Designing an antibody against gamma-hexachlorocyclohexane dehydrochlorinase

The target, gamma-hexachlorocyclohexane dehydrochlorinase from Mycobacteriales: METADLQDVLRRLDLLESERAVRAVKAHYMQWADEKRRLGMGELFWDDAVWEELDHGGATIPGARWVGRDAIAQMFNESPDRLSFTVHYLTNEKITVVGDTAVGRWKLLEPCTVRDETAVWQGGHYIDDFERRDGVWKISHLRLTLDFQTPYHEGWLRAPFLESAQS

The starting antibody Fv, numbered sequentially along each chain: VH: QVQLQQSGAELMKPGASVKISCKATGYSLRVYDIEWVKQRPGHGLEWIGEILLIDGKTHYNEKFKGKATFTADKSSNTAYMQLSSLTSEDSAVYYCARSMVLYGPNFAYWGQGTSVTVSS VL: DIKMTQSPSSMYASLGERVTITCKASQDISNKFNWFQQKPGKSPKTLIYRATSLADGVPSRFSGSGSGQDYSLTISSLEYEDMGIYYCLQSESKPKTFGSGTKLEIK

The two are predicted to dock like this:
């Protein structure tokens, strides 16, 4: 086997293993968020990572941006008071790895309970950046966009779902 | 940007009822509360209560139960507060404010206020 | 009900001066705490939420600090436009309760 052929095989294996590692980071995020793990959520993020929610125009929802691992961990430490029950379902996965960087895209469906009072269906999508540093993959930038948010008993047909209020 | 537009000033007689509106313009993609706040001349701010716009659930400050009633119209993105059995102590400026429930700021946006005057 | 004790009730300060206003809760409110500014004839404006987070469009000379029961608002270098009344609020427990206000005047 020529040296060039072996290098190509190793490169292709690294891409596959990197995709698997990125998928595992996102799966841990979903699992730990649902389990309300206050400790450990920050370990999925680089120390300079950003977590934010965007509107459909790409601007940050006011107050929905955290910069740095510690700020993100604090956000998760506080989240169970607002979302007492969640189940995150991801679909339509696309992960693209380029060297030590990756972008992952998923659709989200999340039945949840707001403040122990209100059953809500919400859904949207993630566009997340990942980086490998010293052989370890973590989230460098998480971007959530919600497409709908509706009371469980209403659903998207009967209740207002996401509208561009400025249209 | 989100703006909250309240209905205009009201001159009322004792014993009457008044209904104040608070219409949000701009953005309504998130679960949020509409907060209602009272400010009397020479007094500070007092929380009346809140309504969660997505399903209409309400929480009232005990002091205002029976006095204030909240409703909402999701199709017009408008919240309402009705004050009943008005007395001179109900003369105040009433504000609405929008609180983001999940991760946004509490009291992120405030309406311009509605002056209610109860004449004797 | 959680009582919010705000100090001072009024104060005078010079342009460029560092100003600190305090608010004490009667029990731990876990940083569920806001600062507001109200200028004469205007509605309140949110300055700080979650005790330390600066609201959008608020100048960086404003900062919030504290935890537990004790919270502070600091203006690092007072400007003329900062005159008004400052209120604190806790939202940990219902009813949500405001401090009595601090009137800030320049001279």
């Amino acid at each position: 086997m020529e040296t060039a052929d072996l290098q190509d095989v190793l490169r292709r294996l690294d891409l596959l293993e990197s995709e698997r590692a990125v998928r595992a980071v996102k799966a841990h995020y979903m699992q730990w968020a649902d389990e309300k793990r206050r400790l450990g959520m920050g370990e999925l993020f680089w120390d300079d990572a950003v977590w934010e929610e965007l509107d459909h125009g790409g601007a940050t929802i006011p107050g929905a941006r955290w910069v740095g691992r510690d700020a993100i961990a604090q956000m998760f430490n506080e989240s169970p008071d607002r979302l007492s029950f969640t189940v995150h379902y991801l679909t339509n996965e696309k992960i693209t790895v380029v060297g030590d960087t990756a972008v992952g895209r998923w659709k989200l469906l999340e039945p949840c309970t707001v403040r122990d009072e209100t059953a809500v269906w919400q859904g949207g999508h993630y566009i997340d950046d990942f980086e490998r540093r010293d052989g370890v993959w973590k989230i460098s930038h998480l971007r959530l966009t919600l497409d709908f948010q509706t009371p469980y008993h209403e659903g998207w047909l009967r209740a207002p779902f996401l509208e561009s209020a400025q249209s | 940007q989100v703006q909250l537009q309240q209905s205009g000033a009201e001159l009322m007689k004792p014993g009457a009822s008044v209904k104040i509106s608070c219409k949000a313009t701009g953005y309504s993609l998130r679960v949020y509360d509409i907060e209602w706040v009272k400010q009397r001349p020479g007094h500070g701010l007092e929380w009346i209560g809140e309504i969660l716009l997505i399903d209409g659930k309400t929480h009232y400050n005990e002091k205002f139960k029976g006095k204030a009633t909240f409703t909402a119209d999701k199709s017009s993105n408008t919240a309402y507060m009705q004050l009943s059995s008005l007395t001179s102590e109900d003369s105040a400026v009433y504000y609405c404010a929008r609180s983001m429930v999940l991760y946004g700021p509490n009291f992120a946006y405030w309406g311009q206020g509605t002056s209610v005057t109860v004449s004797s | 009900d959680i009582k919010m004790t705000q100090s001072p009730s009024s104060m005078y300060a010079s342009l460029g001066e560092r100003v600190t206003i305090t608010c004490k809760a009667s029990q731990d409110i876990s940083n569920k705490f806001n600062w507001f500014q109200q200028k004469p004839g205007k509605s309140p404006k949110t300055l700080i939420y979650r005790a330390t987070s600066l609201a959008d469009g608020v100048p960086s000379r404003f900062s919030g600090s504290g935890s537990g029961q004790d919270y502070s608002l600091t203006i690092s270098s007072l400007e003329y436009e900062d005159m008004g009344i400052y209120y604190c609020l806790q939202s940990e427990s219902k009813p949500k309760t405001f401090g009595s206000g601090t009137k800030l005047e320049i001279k």

All structures and binding outcomes here are computed predictions, not measurements.

1. What happens when heavy-chain glycine 26 goes to methionine and light-chain arginine 50 to glutamate? Predicted binding is weaker than for the starting design, which remains the incumbent, the best so far. Heavy-chain Gly26 only grazes the target, while light-chain Arg50 rests against target Trp66. The mutant has no reliable pose, but a carboxylate probably suits that aromatic ring less than arginine does.

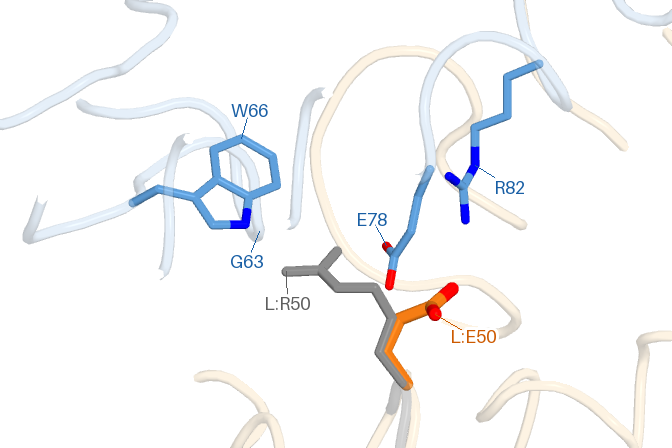
Light-chain arginine 50 (gray) to glutamate (orange), overlaid on the earlier pose near target Gly63, Trp66, Glu78 and Arg82 (blue). In every panel, a dashed line is a polar contact in that particular model; the text counts only contacts that most of the models share.

2. How do heavy-chain valine 31 to proline and leucine 102 to asparagine fare? The predicted effect is negative. The backbone of heavy-chain Val31 hydrogen-bonds to target Gln149, and heavy-chain Leu102 lies against target Leu83. No convincing complex emerges. Proline may disturb the backbone bond, and polar asparagine may be a poor neighbour for leucine.

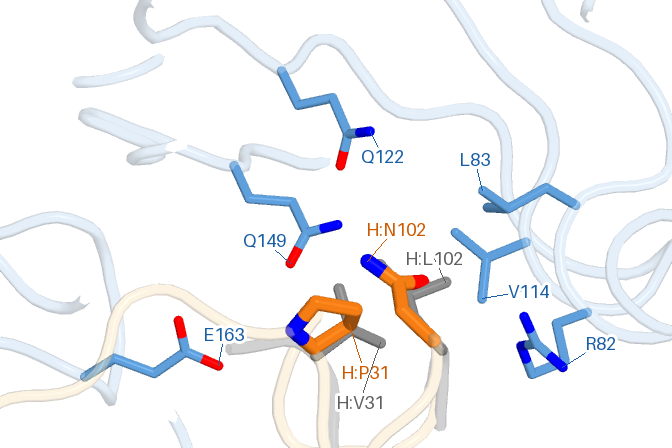
Heavy-chain valine 31 to proline and leucine 102 to asparagine, with target Arg82, Leu83 and Gln149.

3. What comes of heavy-chain aspartate 55 to alanine and tyrosine 103 to glycine, with light-chain lysine 32 to asparagine? This mutant is inferior by the score. The original side chains respectively hydrogen-bond to target Thr118, pack against target Trp51 and Trp66, and form a salt bridge with target Asp81. The mutant's placement is uncertain, and any of these losses could be responsible.

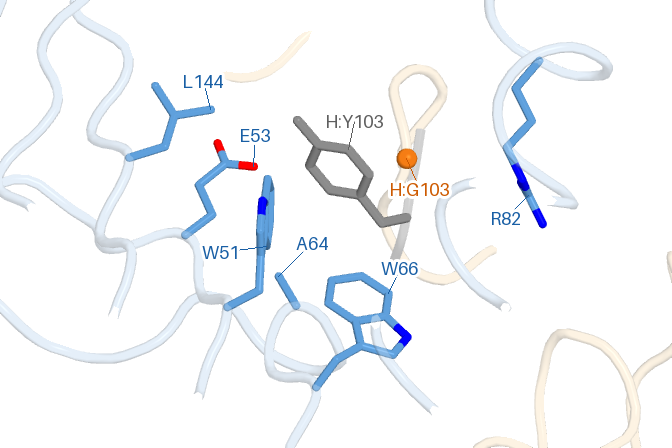
Heavy-chain tyrosine 103 to glycine, with target Trp51, Glu53 and Trp66.

4. What about heavy-chain tyrosine 27 to serine and glutamate 50 to valine, plus light-chain arginine 50 to asparagine? The set is predicted to impair binding. Heavy-chain Tyr27 has no lasting contact, but heavy-chain Glu50 pairs with target Arg115, and light-chain Arg50 covers target Trp66. With no dependable pose to inspect, the lost charge pair and reduced packing are only likely causes.

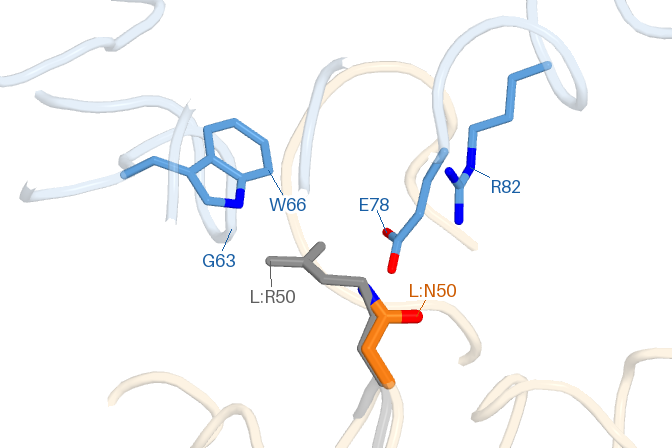
Light-chain arginine 50 to asparagine, overlaid on the earlier pose beside target Gly63 and Trp66.

5. Where do heavy-chain leucine 52 to arginine and tyrosine 103 to glycine lead? Predicted binding is far weaker. Heavy-chain Leu52 sits against target Thr118, and heavy-chain Tyr103 against target Trp51 and Trp66. The mutant finds no clear pose. Glycine offers the tryptophans no side chain, and the new arginine might be repelled by target Arg115.

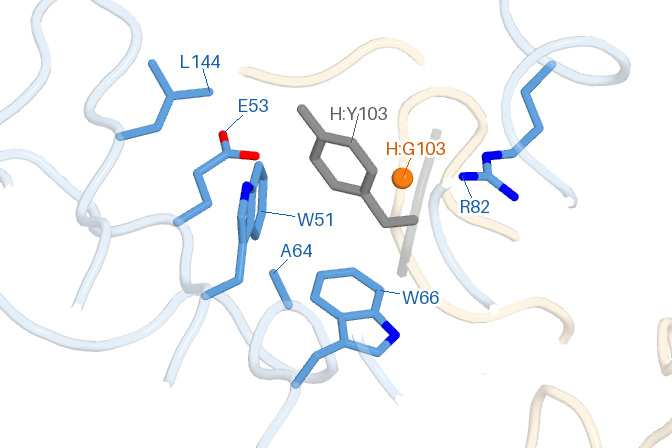
Heavy-chain tyrosine 103 to glycine, near target Trp51, Ala64 and Trp66.

6. What is the effect of heavy-chain leucine 29 to threonine and proline 105 to valine? The pair is predicted to improve binding, and this mutant becomes the incumbent. Heavy-chain Leu29 only skimmed the surface, whereas threonine settles against target Leu146 and Phe161. Heavy-chain Val105 keeps proline's contact with target Gly63 but not with target Pro62. The pose shifts: heavy-chain Tyr27 and Tyr103 gain hydrogen bonds to target His56 and Glu53, respectively, while heavy-chain Leu52 leaves target Thr118 and heavy-chain Lys57 trades its hydrogen bond to target Glu117 for packing. The benefit may lie in this reseating as a whole.

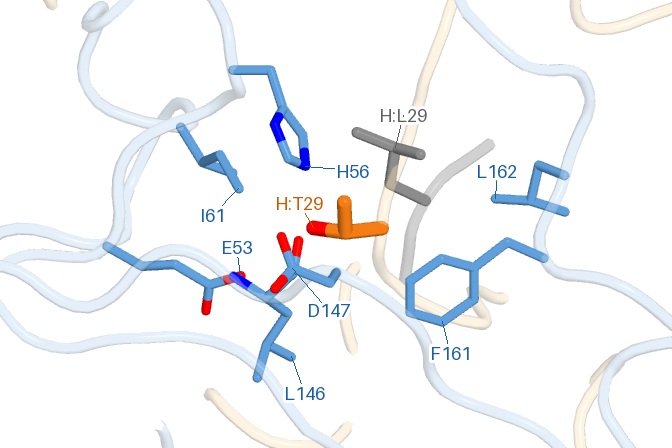
Heavy-chain leucine 29 to threonine, with target His56, Leu146, Phe161 and Leu162.

7. How does the antibody respond to heavy-chain tyrosine 103 to glutamate and glycine 104 to threonine? The mutant is inferior by the score. Heavy-chain Tyr103 hydrogen-bonds to target Glu53; glutamate instead puts a like charge beside it and gives up the packing on target Trp51 and Trp66. These costs seem to outweigh the closer contact of heavy-chain Thr104 with target Arg82.

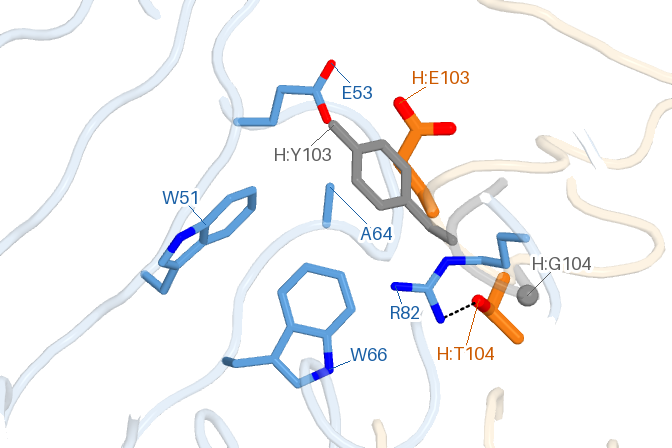
Heavy-chain tyrosine 103 to glutamate and glycine 104 to threonine, with target Trp51, Glu53, Trp66 and Arg82.

8. What do heavy-chain serine 28 to alanine and light-chain tyrosine 49 to phenylalanine do? Predicted binding is about the same, so the incumbent stays. Heavy-chain Ala28 lies closer against target Leu162 and Glu163 than serine did, while light-chain residue 49 loosens its contact with target Gly63. Heavy-chain Lys57 regains its hydrogen bond as heavy-chain Tyr27 loses its own, so gains and losses may cancel.

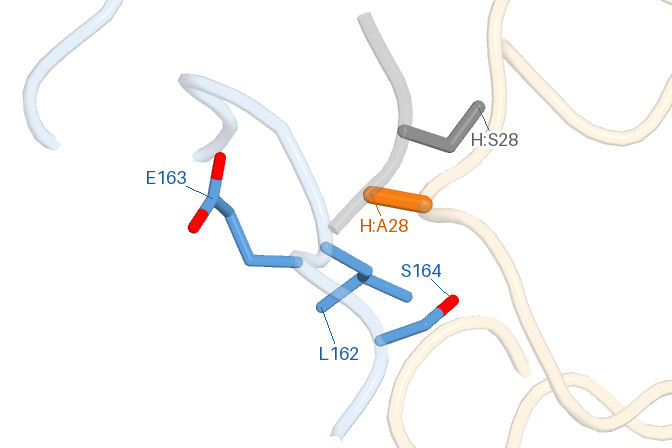
Heavy-chain serine 28 to alanine, beside target Leu162, Glu163 and Ser164.

9. What follows from heavy-chain leucine 52 to tyrosine, isoleucine 54 to arginine and tyrosine 103 to tryptophan? The predicted effect is strongly negative. In the incumbent these residues respectively brush target Arg115, pack against target Pro151, and engage target Trp51, Glu53 and Trp66. All the replacements are larger, so crowding is plausible, though no trustworthy pose confirms it.

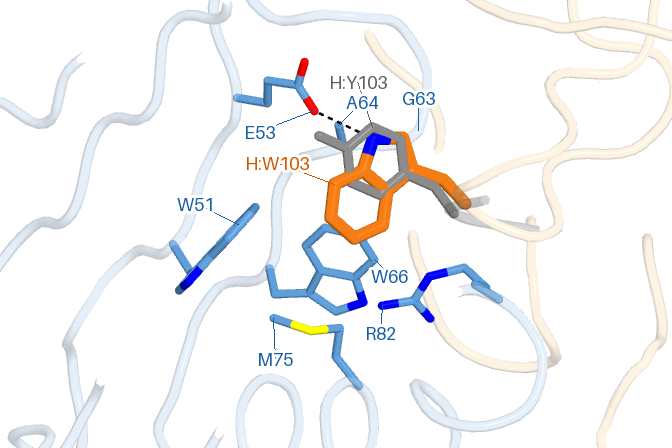
Heavy-chain tyrosine 103 to tryptophan, with target Trp51, Glu53 and Trp66.

10. How about heavy-chain tyrosine 32 to arginine and glycine 104 to methionine? Together they are predicted to impair binding. Heavy-chain Tyr32 leans on target Leu162, and heavy-chain Gly104 lightly meets target Arg82. The mutant cannot be placed with confidence. Arginine may suit the nonpolar contact poorly, or the CDR-H3 loop may prefer glycine's flexibility.

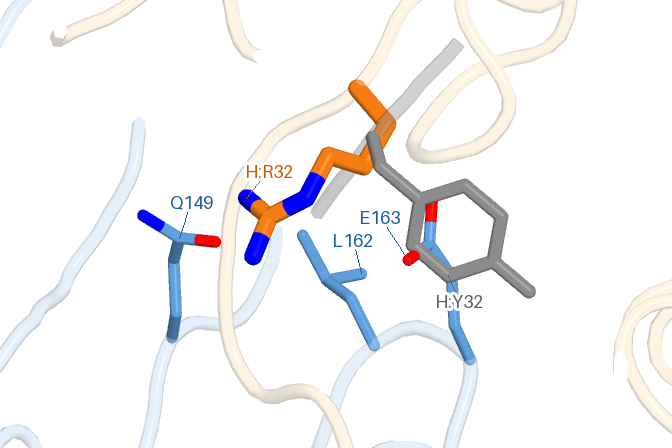
Heavy-chain tyrosine 32 to arginine, near target Gln149, Leu162 and Glu163.

11. What results from heavy-chain isoleucine 54 to glutamate, with light-chain arginine 50 to leucine and aspartate 56 to serine? The mutant is far inferior by the score and has no settled pose. Heavy-chain Ile54 meets nonpolar target Pro151, a probably unwelcoming site for a charge. Light-chain Arg50 lies on target Trp66 and hydrogen-bonds to the backbone of target Gly63, which leucine's side chain cannot do. Light-chain Asp56 has only marginal contact.

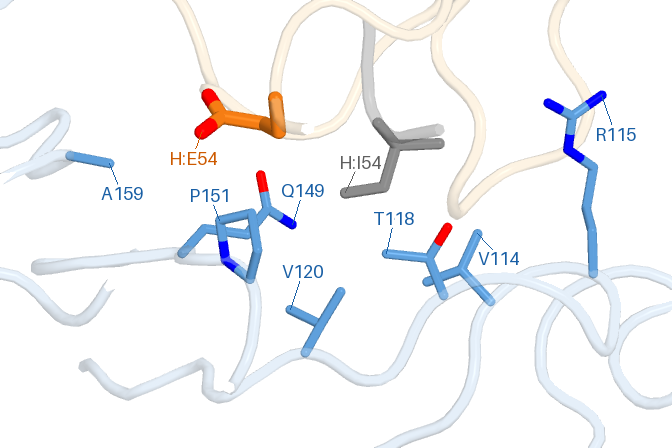
Heavy-chain isoleucine 54 to glutamate, with target Val120, Gln149 and Pro151.

12. What if heavy-chain leucine 52 goes to valine, heavy-chain tyrosine 103 to asparagine and light-chain lysine 32 to valine? Predicted binding is much weaker, with no reliable pose. Heavy-chain Leu52 and light-chain Lys32 have little or no contact in the incumbent. Suspicion therefore falls on heavy-chain Asn103, which is probably too short to cover target Trp51 and Trp66.

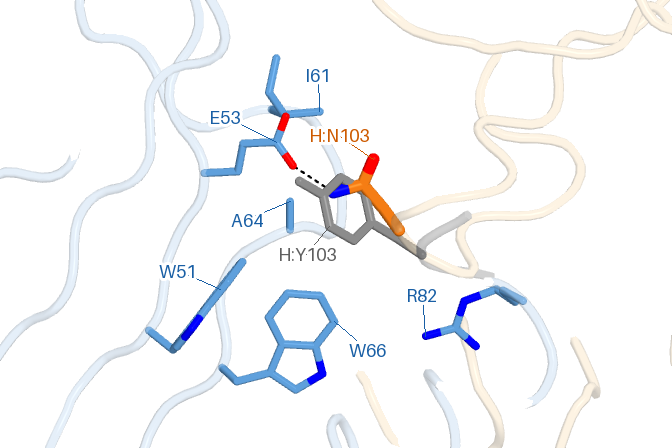
Heavy-chain tyrosine 103 to asparagine, among target Trp51, Glu53, Ala64 and Trp66.

13. How do heavy-chain glycine 26 to proline and tyrosine 103 to arginine fare with light-chain alanine 55 to methionine? The predicted effect is strongly positive, and all three mutations enter the incumbent. Heavy-chain Arg103 keeps the packing on target Trp51, Ala64 and Trp66 and replaces the hydrogen bond to target Glu53 with a salt bridge. Its flat, positive end seems well suited to this aromatic and acidic site. Neither of the other new residues makes steady contact, but proline may shape CDR-H1: there, heavy-chain Thr29 gains a backbone hydrogen bond with target Leu162 and heavy-chain Arg30 a salt bridge with target Glu163, though heavy-chain Tyr27 releases target His56. No single mutation can be credited.

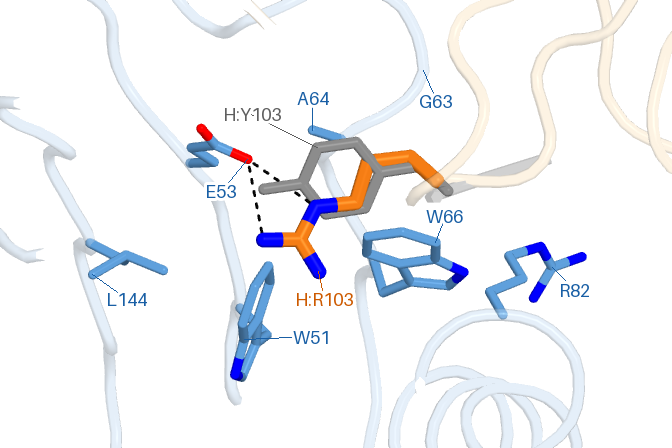
Heavy-chain tyrosine 103 to arginine, with target Trp51, Glu53, Ala64 and Trp66.

14. What comes of heavy-chain serine 28 to threonine, methionine 100 to asparagine and asparagine 106 to glycine? The mutant is superior by the score and takes over as incumbent. Where serine only brushed target Leu162, heavy-chain Thr28 hydrogen-bonds to its backbone, perhaps because the branched side chain steadies the hydroxyl. Heavy-chain Asn100 just reaches target Ile61 and heavy-chain Gly106 has no steady contact, so contacts say little about their share.

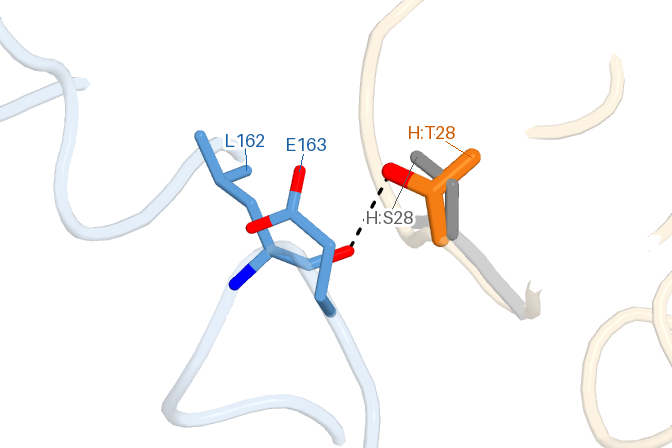
Heavy-chain serine 28 to threonine, beside target Leu162 and Glu163.

15. What happens with heavy-chain glutamate 50 to glutamine, isoleucine 54 to phenylalanine and arginine 103 to leucine? Predicted binding is weaker, and the incumbent stands. Heavy-chain Gln50 loses the salt bridge to target Arg115, and heavy-chain Leu103 loses both the bridge to target Glu53 and the packing on target Trp51. Heavy-chain Phe54 extends its contacts to target Thr118 and Val120, but this apparently cannot repay the lost charge pairs.

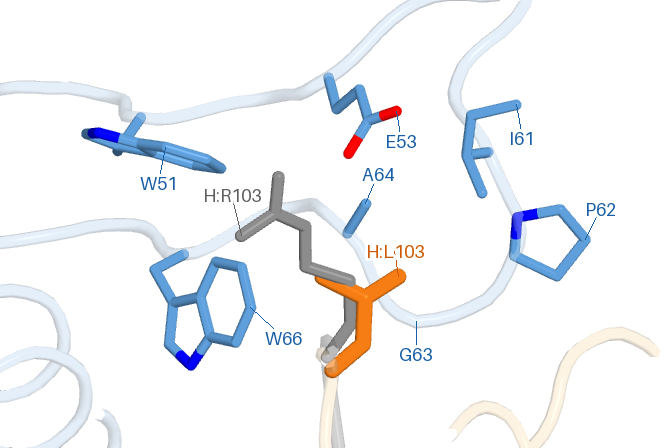
Heavy-chain arginine 103 to leucine, with target Trp51, Glu53, Ala64 and Trp66.

The best design overall is mutant 14, which combines the mutations of mutants 6, 13 and 14. It is far superior to the start by the score, and its interface is predicted with confidence.

Its sequence: VH: QVQLQQSGAELMKPGASVKISCKATPYTTRVYDIEWVKQRPGHGLEWIGEILLIDGKTHYNEKFKGKATFTADKSSNTAYMQLSSLTSEDSAVYYCARSNVLRGVGFAYWGQGTSVTVSS VL: DIKMTQSPSSMYASLGERVTITCKASQDISNKFNWFQQKPGKSPKTLIYRATSLMDGVPSRFSGSGSGQDYSLTISSLEYEDMGIYYCLQSESKPKTFGSGTKLEIK

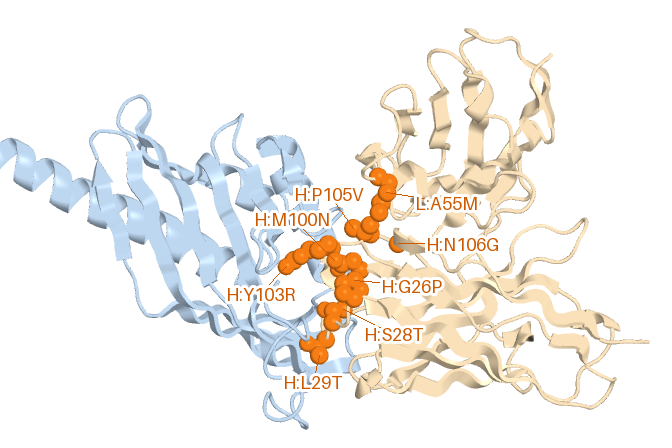
The final complex, with the target pale blue, the antibody pale orange and the side chains that differ from the start as orange spheres.

What does this target want from a binder? Since mutations always came in groups, preferences at single positions are inferences. The predictions favor arginine at heavy-chain 103, lying against target Trp51 and Trp66 and pairing with target Glu53. In CDR-H1 they favor heavy-chain Thr28 and Thr29 bonding to the backbone of target Leu162, Arg30 pairing with target Glu53 and Glu163, and Val31 meeting target Gln149.

They also favor keeping the acidic heavy-chain Asp33 and Glu50 at target Arg115, heavy-chain Asp55 at target Thr118, light-chain Arg50 at target Gly63 and Trp66, and light-chain Lys32 at target Asp81. Nonpolar side chains suit heavy-chain 52, 54, 102 and 105, facing target Thr118, Pro151, Leu83 and Gly63 respectively. They disfavor a short or acidic residue at heavy-chain 103, a charge at heavy-chain 52 or 54, and trading salt bridges for extra packing.